Side-chain changes in a minibinder against CP97

The target is CP97 from Pseudomonas, or possibly one domain of it.

Target sequence: MNIDDDIYVPRLLAEGHLPEGRTLRDYFIAHAPAEPQGWFQPRMPEEPLKKFGGDNGVEYSTFREAKEAGSNSFTQLNVEETENWKREFDKQRYVQWPLAWADAILEARRAATAGKKTPT

Starting minibinder: MLEELKKAKEKAKSKEEKQIIQMLINAVEYIEKEYIEKDPEEAEFKVEIISAFARLRLEEAYKNGKISEEAYDEILNLIEFAKNSLHKQIEENQ

Here is the predicted structure of the unmutated complex.
Amino acid sequence: MNIDDDIYVPRLLAEGHLPEGRTLRDYFIAHAPAEPQGWFQPRMPEEPLKKFGGDNGVEYSTFREAKEAGSNSFTQLNVEETENWKREFDKQRYVQWPLAWADAILEARRAATAGKKTPT
Amino acid sequence: MLEELKKAKEKAKSKEEKQIIQMLINAVEYIEKEYIEKDPEEAEFKVEIISAFARLRLEEAYKNGKISEEAYDEILNLIEFAKNSLHKQIEENQ
């Protein structure tokens, strides 16, 4: 292997300019722990509220209202929507975790290198 | 410490503030349960990482106009409070 190639690659990594577009952030993303840690919460759209209604798919506030409208049931109308949100939450927790980990490490390193105590 | 964080969450005015404070609560519970007695050096490392992430979330919320300057200062103080309290607990258990 050519020694100049070895030296060149480490220098590009240190500068954050890679021939393949890799950065120090990309390195930390690739080496993130596989499991998201218990404190981590992903960015998500607001969780949809459960909606309840009758056989005809019309939303009612209570079972009595549904029955008076001729419905035989009073059930959650948007089960698929709320379950999709929960599945997306679980997925996003894993997808977003390596990025969150990398950003946290970079911030901790920045704080450590900039962190001289200021007497006040 | 958990009580101070829970009180701060109840007093917070926006969802963004409450979310950041809740993450600090989750972090304290995570560190206390998983690391302080078992692996104090890892606990110290985790405290620094979590604190850094909390600061990033706080900065994002402020830059996007989601929280006031007053809320920013208050939550930043809470992050430092939690960080210092956890470091102290780790030292006391060694």

All structures and binding outcomes described here come from computation, and none is an experimental measurement.

1. The first variant carries Phe53→Trp in the binder's third helix, where the phenylalanine lies against target Trp39, Phe40, Ala100 and Ala104. The modelled interface deteriorates, and the starting design remains the current lead. Tryptophan touches the same residues, so the contacts do not explain the loss; the larger ring may fit less comfortably in this setting.

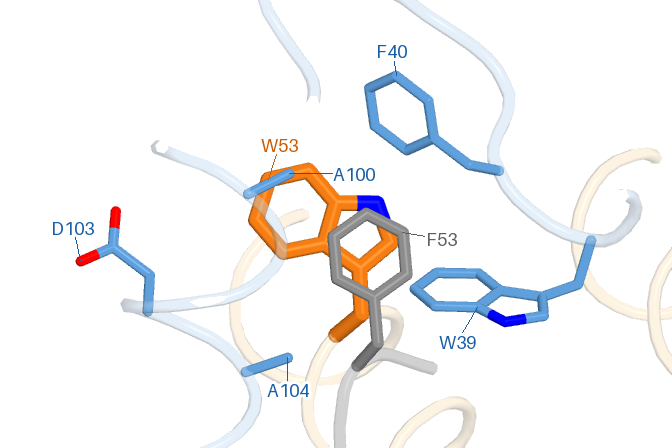
Phe53→Trp beside target Trp39, Phe40, Ala100 and Ala104, with the old side chain in gray, the new one in orange and target residues in blue. Each close-up shows one of several predicted models, with close polar atoms joined by dashes; the text counts only contacts that most of the models share.

2. Leu56→Met + Glu60→Asp alters a leucine resting on target Asp103 and Glu107 and a glutamate that forms a salt bridge with target Arg43. The modelled interface deteriorates sharply, and the binder can no longer be placed reliably. Aspartate may be too short to reach the arginine, or methionine too flexible to replace leucine, but the two effects cannot be separated.

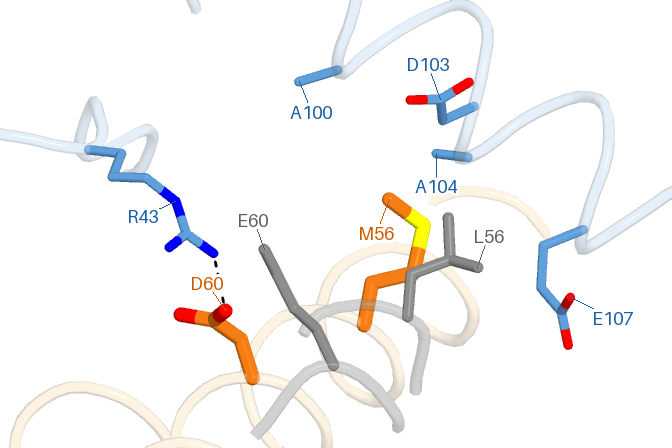
Leu56→Met + Glu60→Asp, with target Arg43, Asp103 and Glu107.

3. Ala54→Leu enlarges a third-helix residue that has no consistent contact with the target. The modelled interface improves, making this variant the current lead. Leucine also stays clear of the target, but binder Lys15, Met23 and Ala27 gain packing against target Glu46, Gln41 and Trp39, respectively. Meanwhile, binder Ala52 leaves target Ala104, and binder Arg55 loses its salt bridge to target Glu107. The benefit is probably indirect, perhaps through the packing of the binder's own helices.

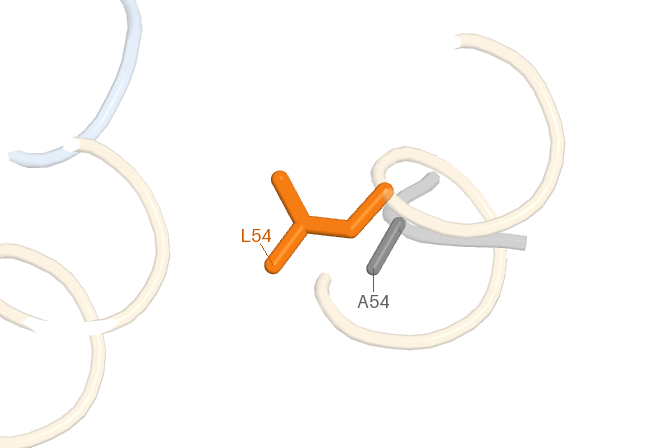
Ala54→Leu, with no target residue near enough to be drawn.

4. Asn26→Phe + Leu56→Phe replaces a second-helix asparagine touching target Trp39 and the leucine beside target Asp103 and Glu107. A large deterioration follows, and the model offers no trustworthy arrangement of the complex. Either rigid ring could crowd its part of the interface.

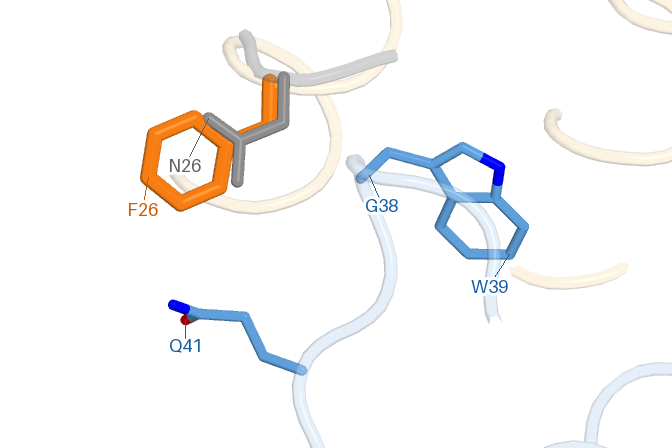
Asn26→Phe near target Gly38, Trp39 and Gln41.

5. Ile50→Met exchanges a branched third-helix side chain that presses against target Trp39 for an unbranched one. The modelled interface deteriorates. Methionine only grazes Trp39, and binder Phe53 loses target Ala104, although the two contacts lost with Leu54 return. The compact isoleucine probably gives the target's indole ring firmer support.

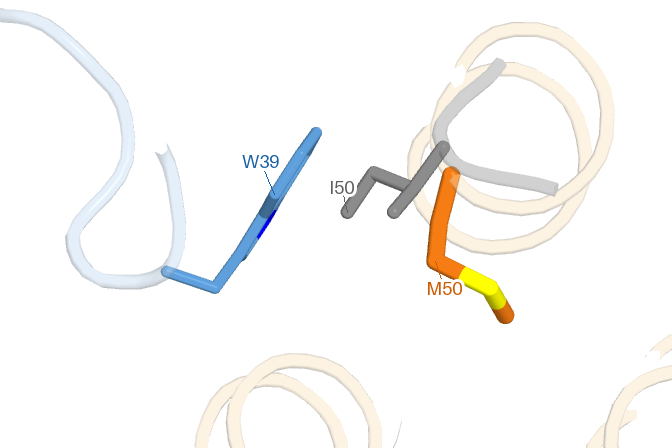
Ile50→Met beside target Trp39.

6. Met23→Leu + Asn26→Glu changes second-helix residues that touch target Gln41 and Trp39, respectively. The modelled interface holds about level, and neither change is kept. Leu23 still meets Gln41, and Glu26 forms a hydrogen bond with it. Among other shifts, binder Glu16 pairs with target Arg43, while binder Ala27 and Tyr30 lose target Trp39 and Gln37, respectively. Gains and losses appear to cancel.

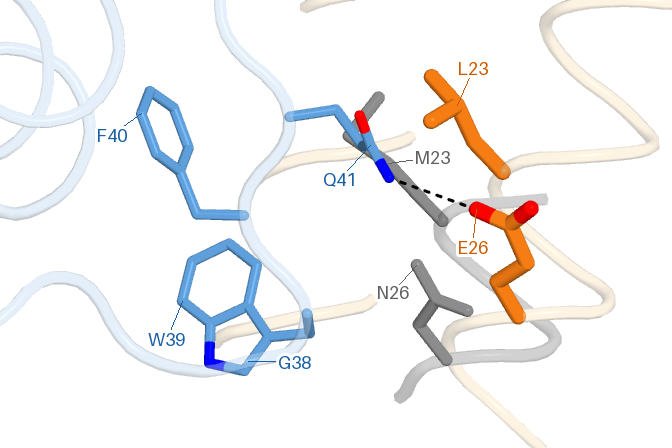
Met23→Leu + Asn26→Glu, with target Gly38, Trp39, Phe40 and Gln41.

7. Tyr30→Phe removes the hydroxyl from a second-helix ring lying against target Gln37 and Trp39. The result is essentially unchanged, so the current lead keeps its tyrosine. Phenylalanine makes the same contacts, suggesting that the hydroxyl contributes little.

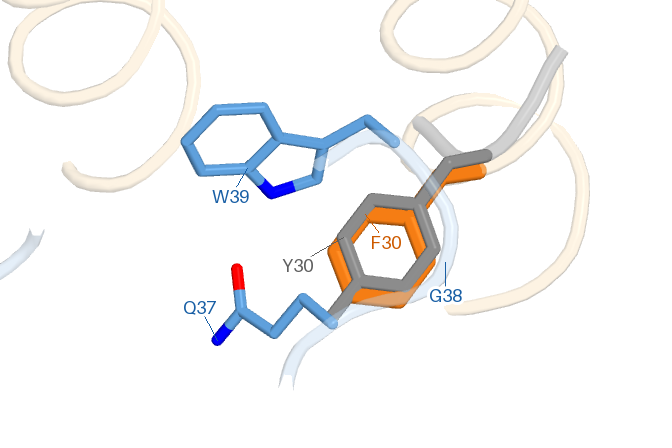
Tyr30→Phe beside target Gln37, Gly38 and Trp39.

8. Ile49→Tyr + Ala52→Ile changes two residues facing a target helix: the isoleucine touches Trp101, Ala104 and Ile105, and the alanine touches Glu107 and Ala108. Here the modelled interface deteriorates severely, leaving the binder's position uncertain. Closely packed helices have little spare room, so added bulk at either site may force them apart.

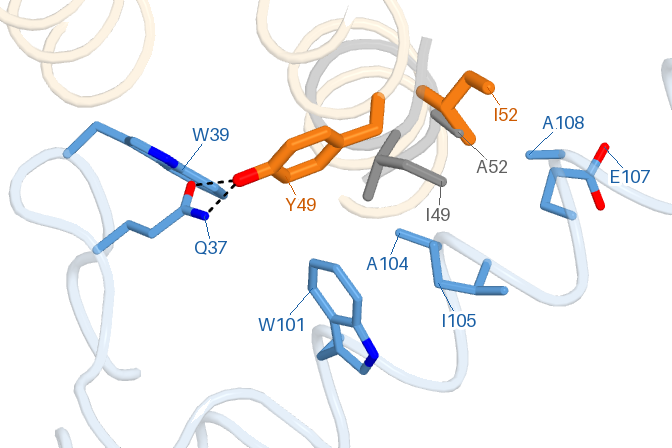
Ile49→Tyr + Ala52→Ile, with target Trp101, Ala104, Ile105, Glu107 and Ala108.

9. Ala27→Tyr + Ile50→Met alters two binder residues that both rest on target Trp39. The deterioration is large, and no dependable complex emerges. Because Ile50→Met alone costs less, the tyrosine probably adds to the damage, perhaps by intruding on the space that Trp39 occupies.

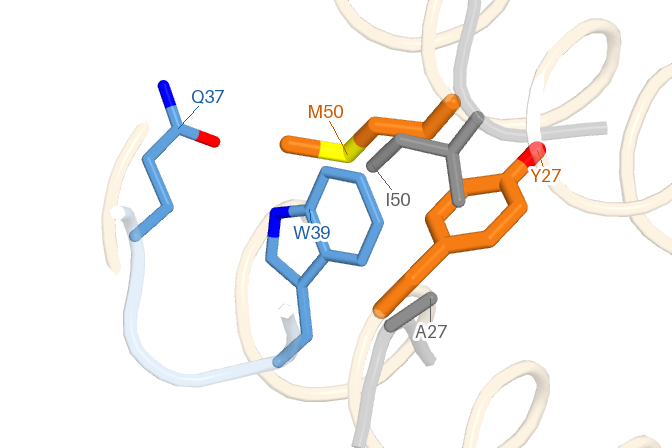
Ala27→Tyr + Ile50→Met near target Gln37 and Trp39.

10. Leu56→Asp + Arg57→Tyr replaces the leucine on target Asp103 and Glu107 and its neighbouring arginine, which hydrogen-bonds to the backbone of target Gln41 and lies against target Arg43 despite their like charges. The modelled interface deteriorates greatly, with no well-defined placement of the binder. Aspartate would bring negative charge to an acidic patch, and tyrosine is unlikely to reproduce the arginine's hydrogen bond; either could be responsible.

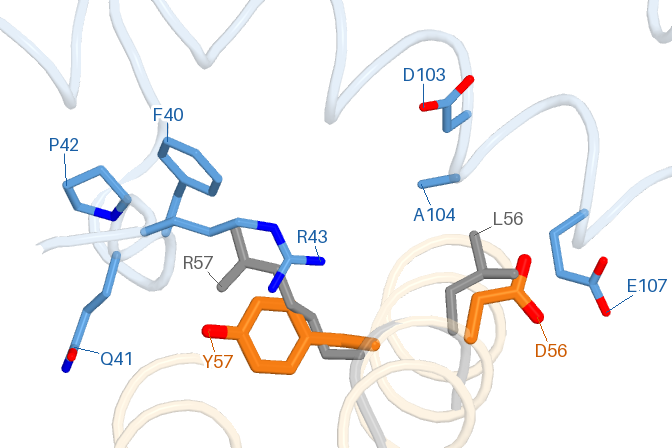
Leu56→Asp + Arg57→Tyr superimposed on the earlier design's pose, with target Gln41, Arg43, Asp103 and Glu107.

11. Lys15→Glu + Ala27→Val reverses the charge of a lysine salt-bridged to target Glu46 and enlarges the alanine on target Trp39. This variant's modelled interface deteriorates. Glu15 makes no lasting target contact, whereas Val27 still touches Trp39 and binder Glu16 gains a salt bridge to target Arg43. The lost lysine pairing is a plausible cause, though the valine may contribute.

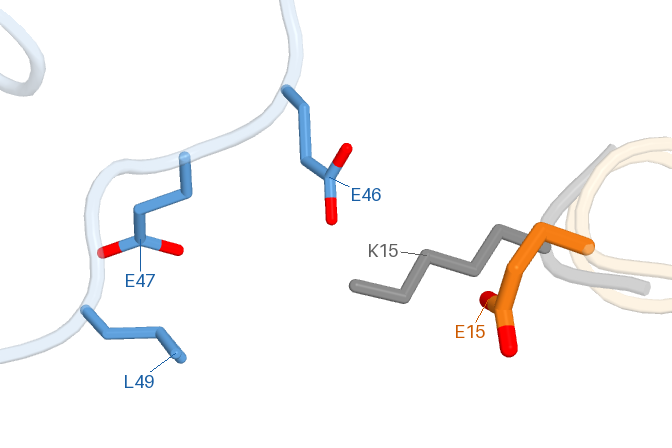
Lys15→Glu near target Glu46, Glu47 and Leu49.

12. Met23→Glu + Arg57→Gln changes the methionine touching the target's Gln41 and the arginine bonded to that residue's backbone. The modelled interface deteriorates markedly, and the docking becomes unreliable. Glutamine can donate hydrogen bonds but may be too short to make this one, and burying a charge at position 23 could also be costly.

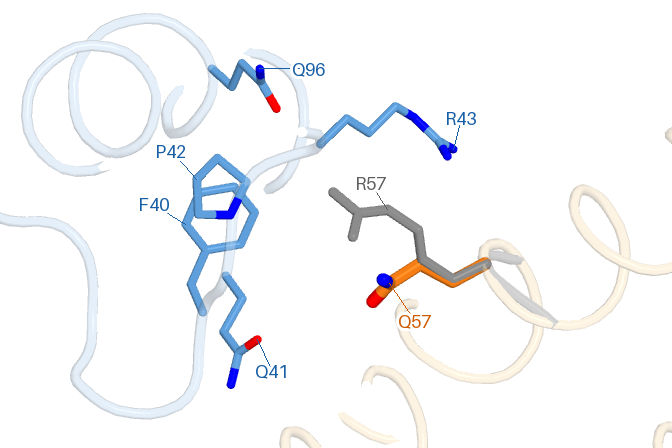
Arg57→Gln superimposed on the earlier design's pose, with target Phe40, Gln41, Pro42 and Arg43.

13. Ala52→Gly removes the methyl group that sits against target Glu107 and Ala108. Small as the change is, the deterioration is large. Glycine scarcely reaches Glu107 and loses Ala108, and binder Ala27 leaves target Trp39; the restored salt bridge from binder Arg55 to Glu107 does not compensate. The methyl probably fills a small space between the helices, and glycine may also destabilize the binder's helix.

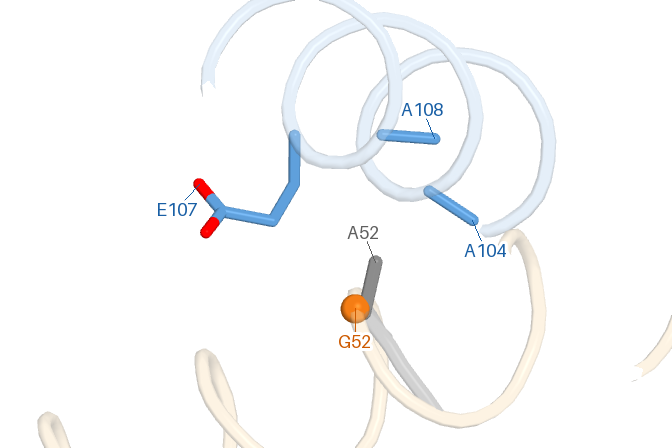
Ala52→Gly facing target Ala104, Glu107 and Ala108.

14. Gln19→Glu + Arg57→Gln alters two hydrogen-bonding partners of the target backbone: the second-helix glutamine binds at Pro42 and the arginine at Gln41. The modelled interface deteriorates steeply, and no credible binding arrangement is found. Charged glutamate cannot donate a hydrogen bond as glutamine does. The shared Arg57→Gln makes loss of the arginine a likely cause here and in variant 12, although it is never tested alone.

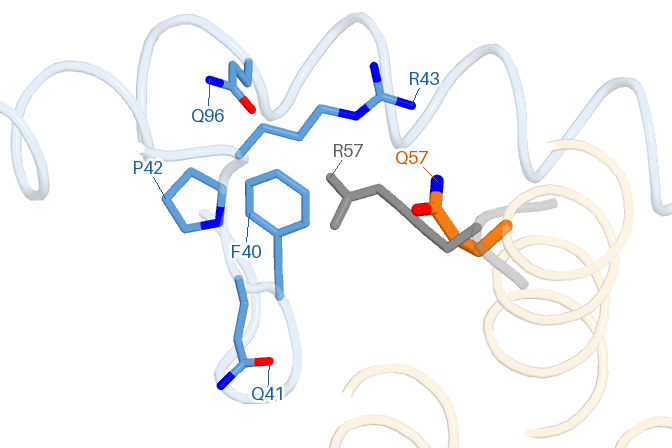
Arg57→Gln beside target Phe40, Gln41, Pro42 and Arg43.

15. Gln19→Lys + Phe53→Trp replaces the glutamine bonded to the backbone of target Pro42 and the ring lying on target Trp39, Phe40, Ala100 and Ala104. The modelled interface improves, and both changes enter the current lead. Lys19 has no persistent target contact, while Trp53 keeps Trp39 and Phe40 and trades the alanines for Gln41. Binder Arg55 regains its salt bridge to target Glu107, though binder Lys15, Met23 and Asn26 lose some packing. Since Phe53→Trp alone is unfavorable in the starting design, its fit may depend on Leu54, Lys19 or both.

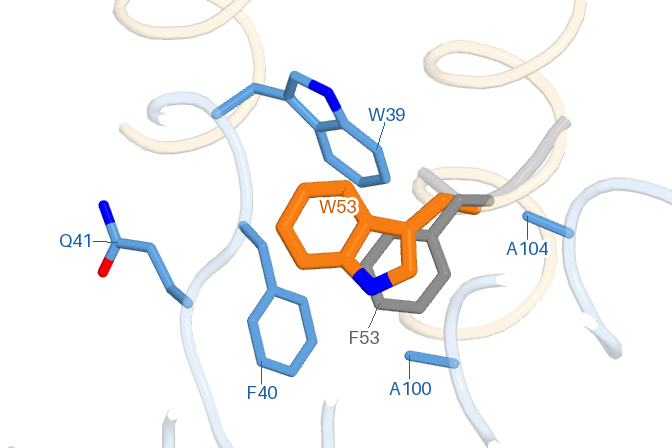
Phe53→Trp among target Trp39, Phe40, Gln41, Ala100 and Ala104.

16. Lys46→Met + Ile49→Val changes a third-helix lysine that only brushes target Gln37 and Trp39, and trims the isoleucine touching target Ile105. The modelled interface improves, so this variant becomes the current lead. Met46 settles against target Trp39 and Trp101, and Val49 retains Ile105. Binder Tyr35 gains a hydrogen bond to target Gln37, while binder Phe45 leaves Trp101. An uncharged, flexible chain plausibly suits the two indole rings, but the credit cannot be divided between the changes.

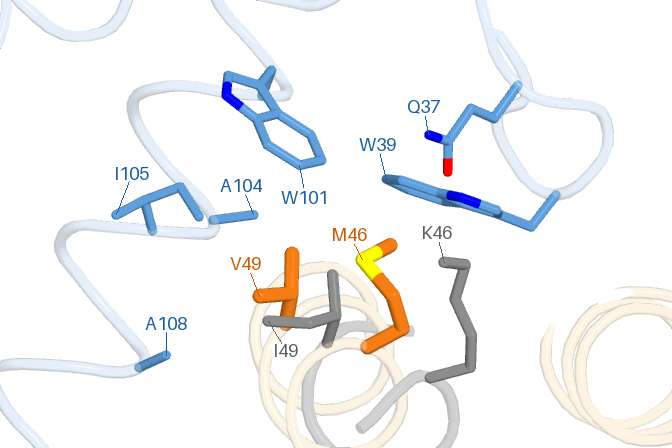
Lys46→Met + Ile49→Val, with target Gln37, Trp39, Trp101 and Ile105.

17. Trp53→Ile substitutes a smaller, branched side chain for the ring on target Trp39, Phe40 and Gln41. The modelled interface deteriorates substantially. Isoleucine touches Trp39, Ala100 and Ala104 but loses Phe40 and Gln41. Binder residues 23, 26 and 27 gain contact with Trp39, yet binder Tyr35, Met46 and Val49 lose target Gln37, Trp39 and Ile105, respectively. A broad aromatic surface seems necessary to reach Phe40 and seat the rest of the binder.

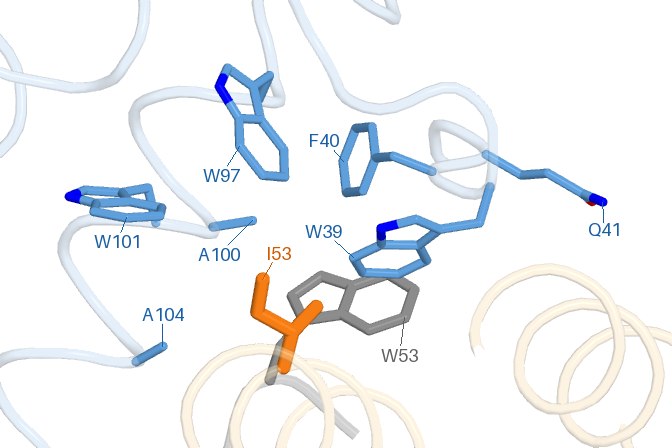
Trp53→Ile among target Trp39, Phe40, Gln41, Ala100 and Ala104.

The best design is variant 16, which carries Gln19→Lys + Lys46→Met + Ile49→Val + Phe53→Trp + Ala54→Leu. Its interface is predicted with confidence and is greatly improved over that of the starting design.

Final sequence: MLEELKKAKEKAKSKEEKKIIQMLINAVEYIEKEYIEKDPEEAEFMVEVISAWLRLRLEEAYKNGKISEEAYDEILNLIEFAKNSLHKQIEENQ

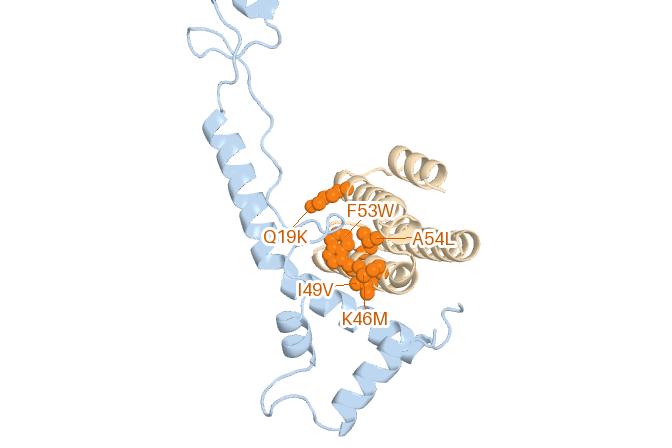
The final complex, with the target in pale blue, the binder in pale orange and side chains that differ from the start as orange spheres.

Against CP97, the predictions favor a binder that surrounds target Trp39 with nonpolar side chains: an aromatic ring at binder position 30, methionine at 46, isoleucine at 50 and an aromatic ring at 53 that also reaches target Phe40. Along the target helix from Trp101 to Ala108, they favor close, modestly sized packing, with valine or isoleucine at binder position 49, alanine at 52 and leucine at 56. Leucine at 54 appears to help without touching the target.

Around this core, the favored design holds binder Arg57 against the backbone of target Gln41 and pairs binder Lys15, Arg55 and Glu60 with target Glu46, Glu107 and Arg43, respectively. Single changes argue against methionine at 50, glycine at 52 and isoleucine at 53. Paired changes, which are less conclusive, argue against replacing Leu56 or Arg57, shortening Glu60, reversing the charge at 15, or adding much bulk at 26, 27, 49 or 52.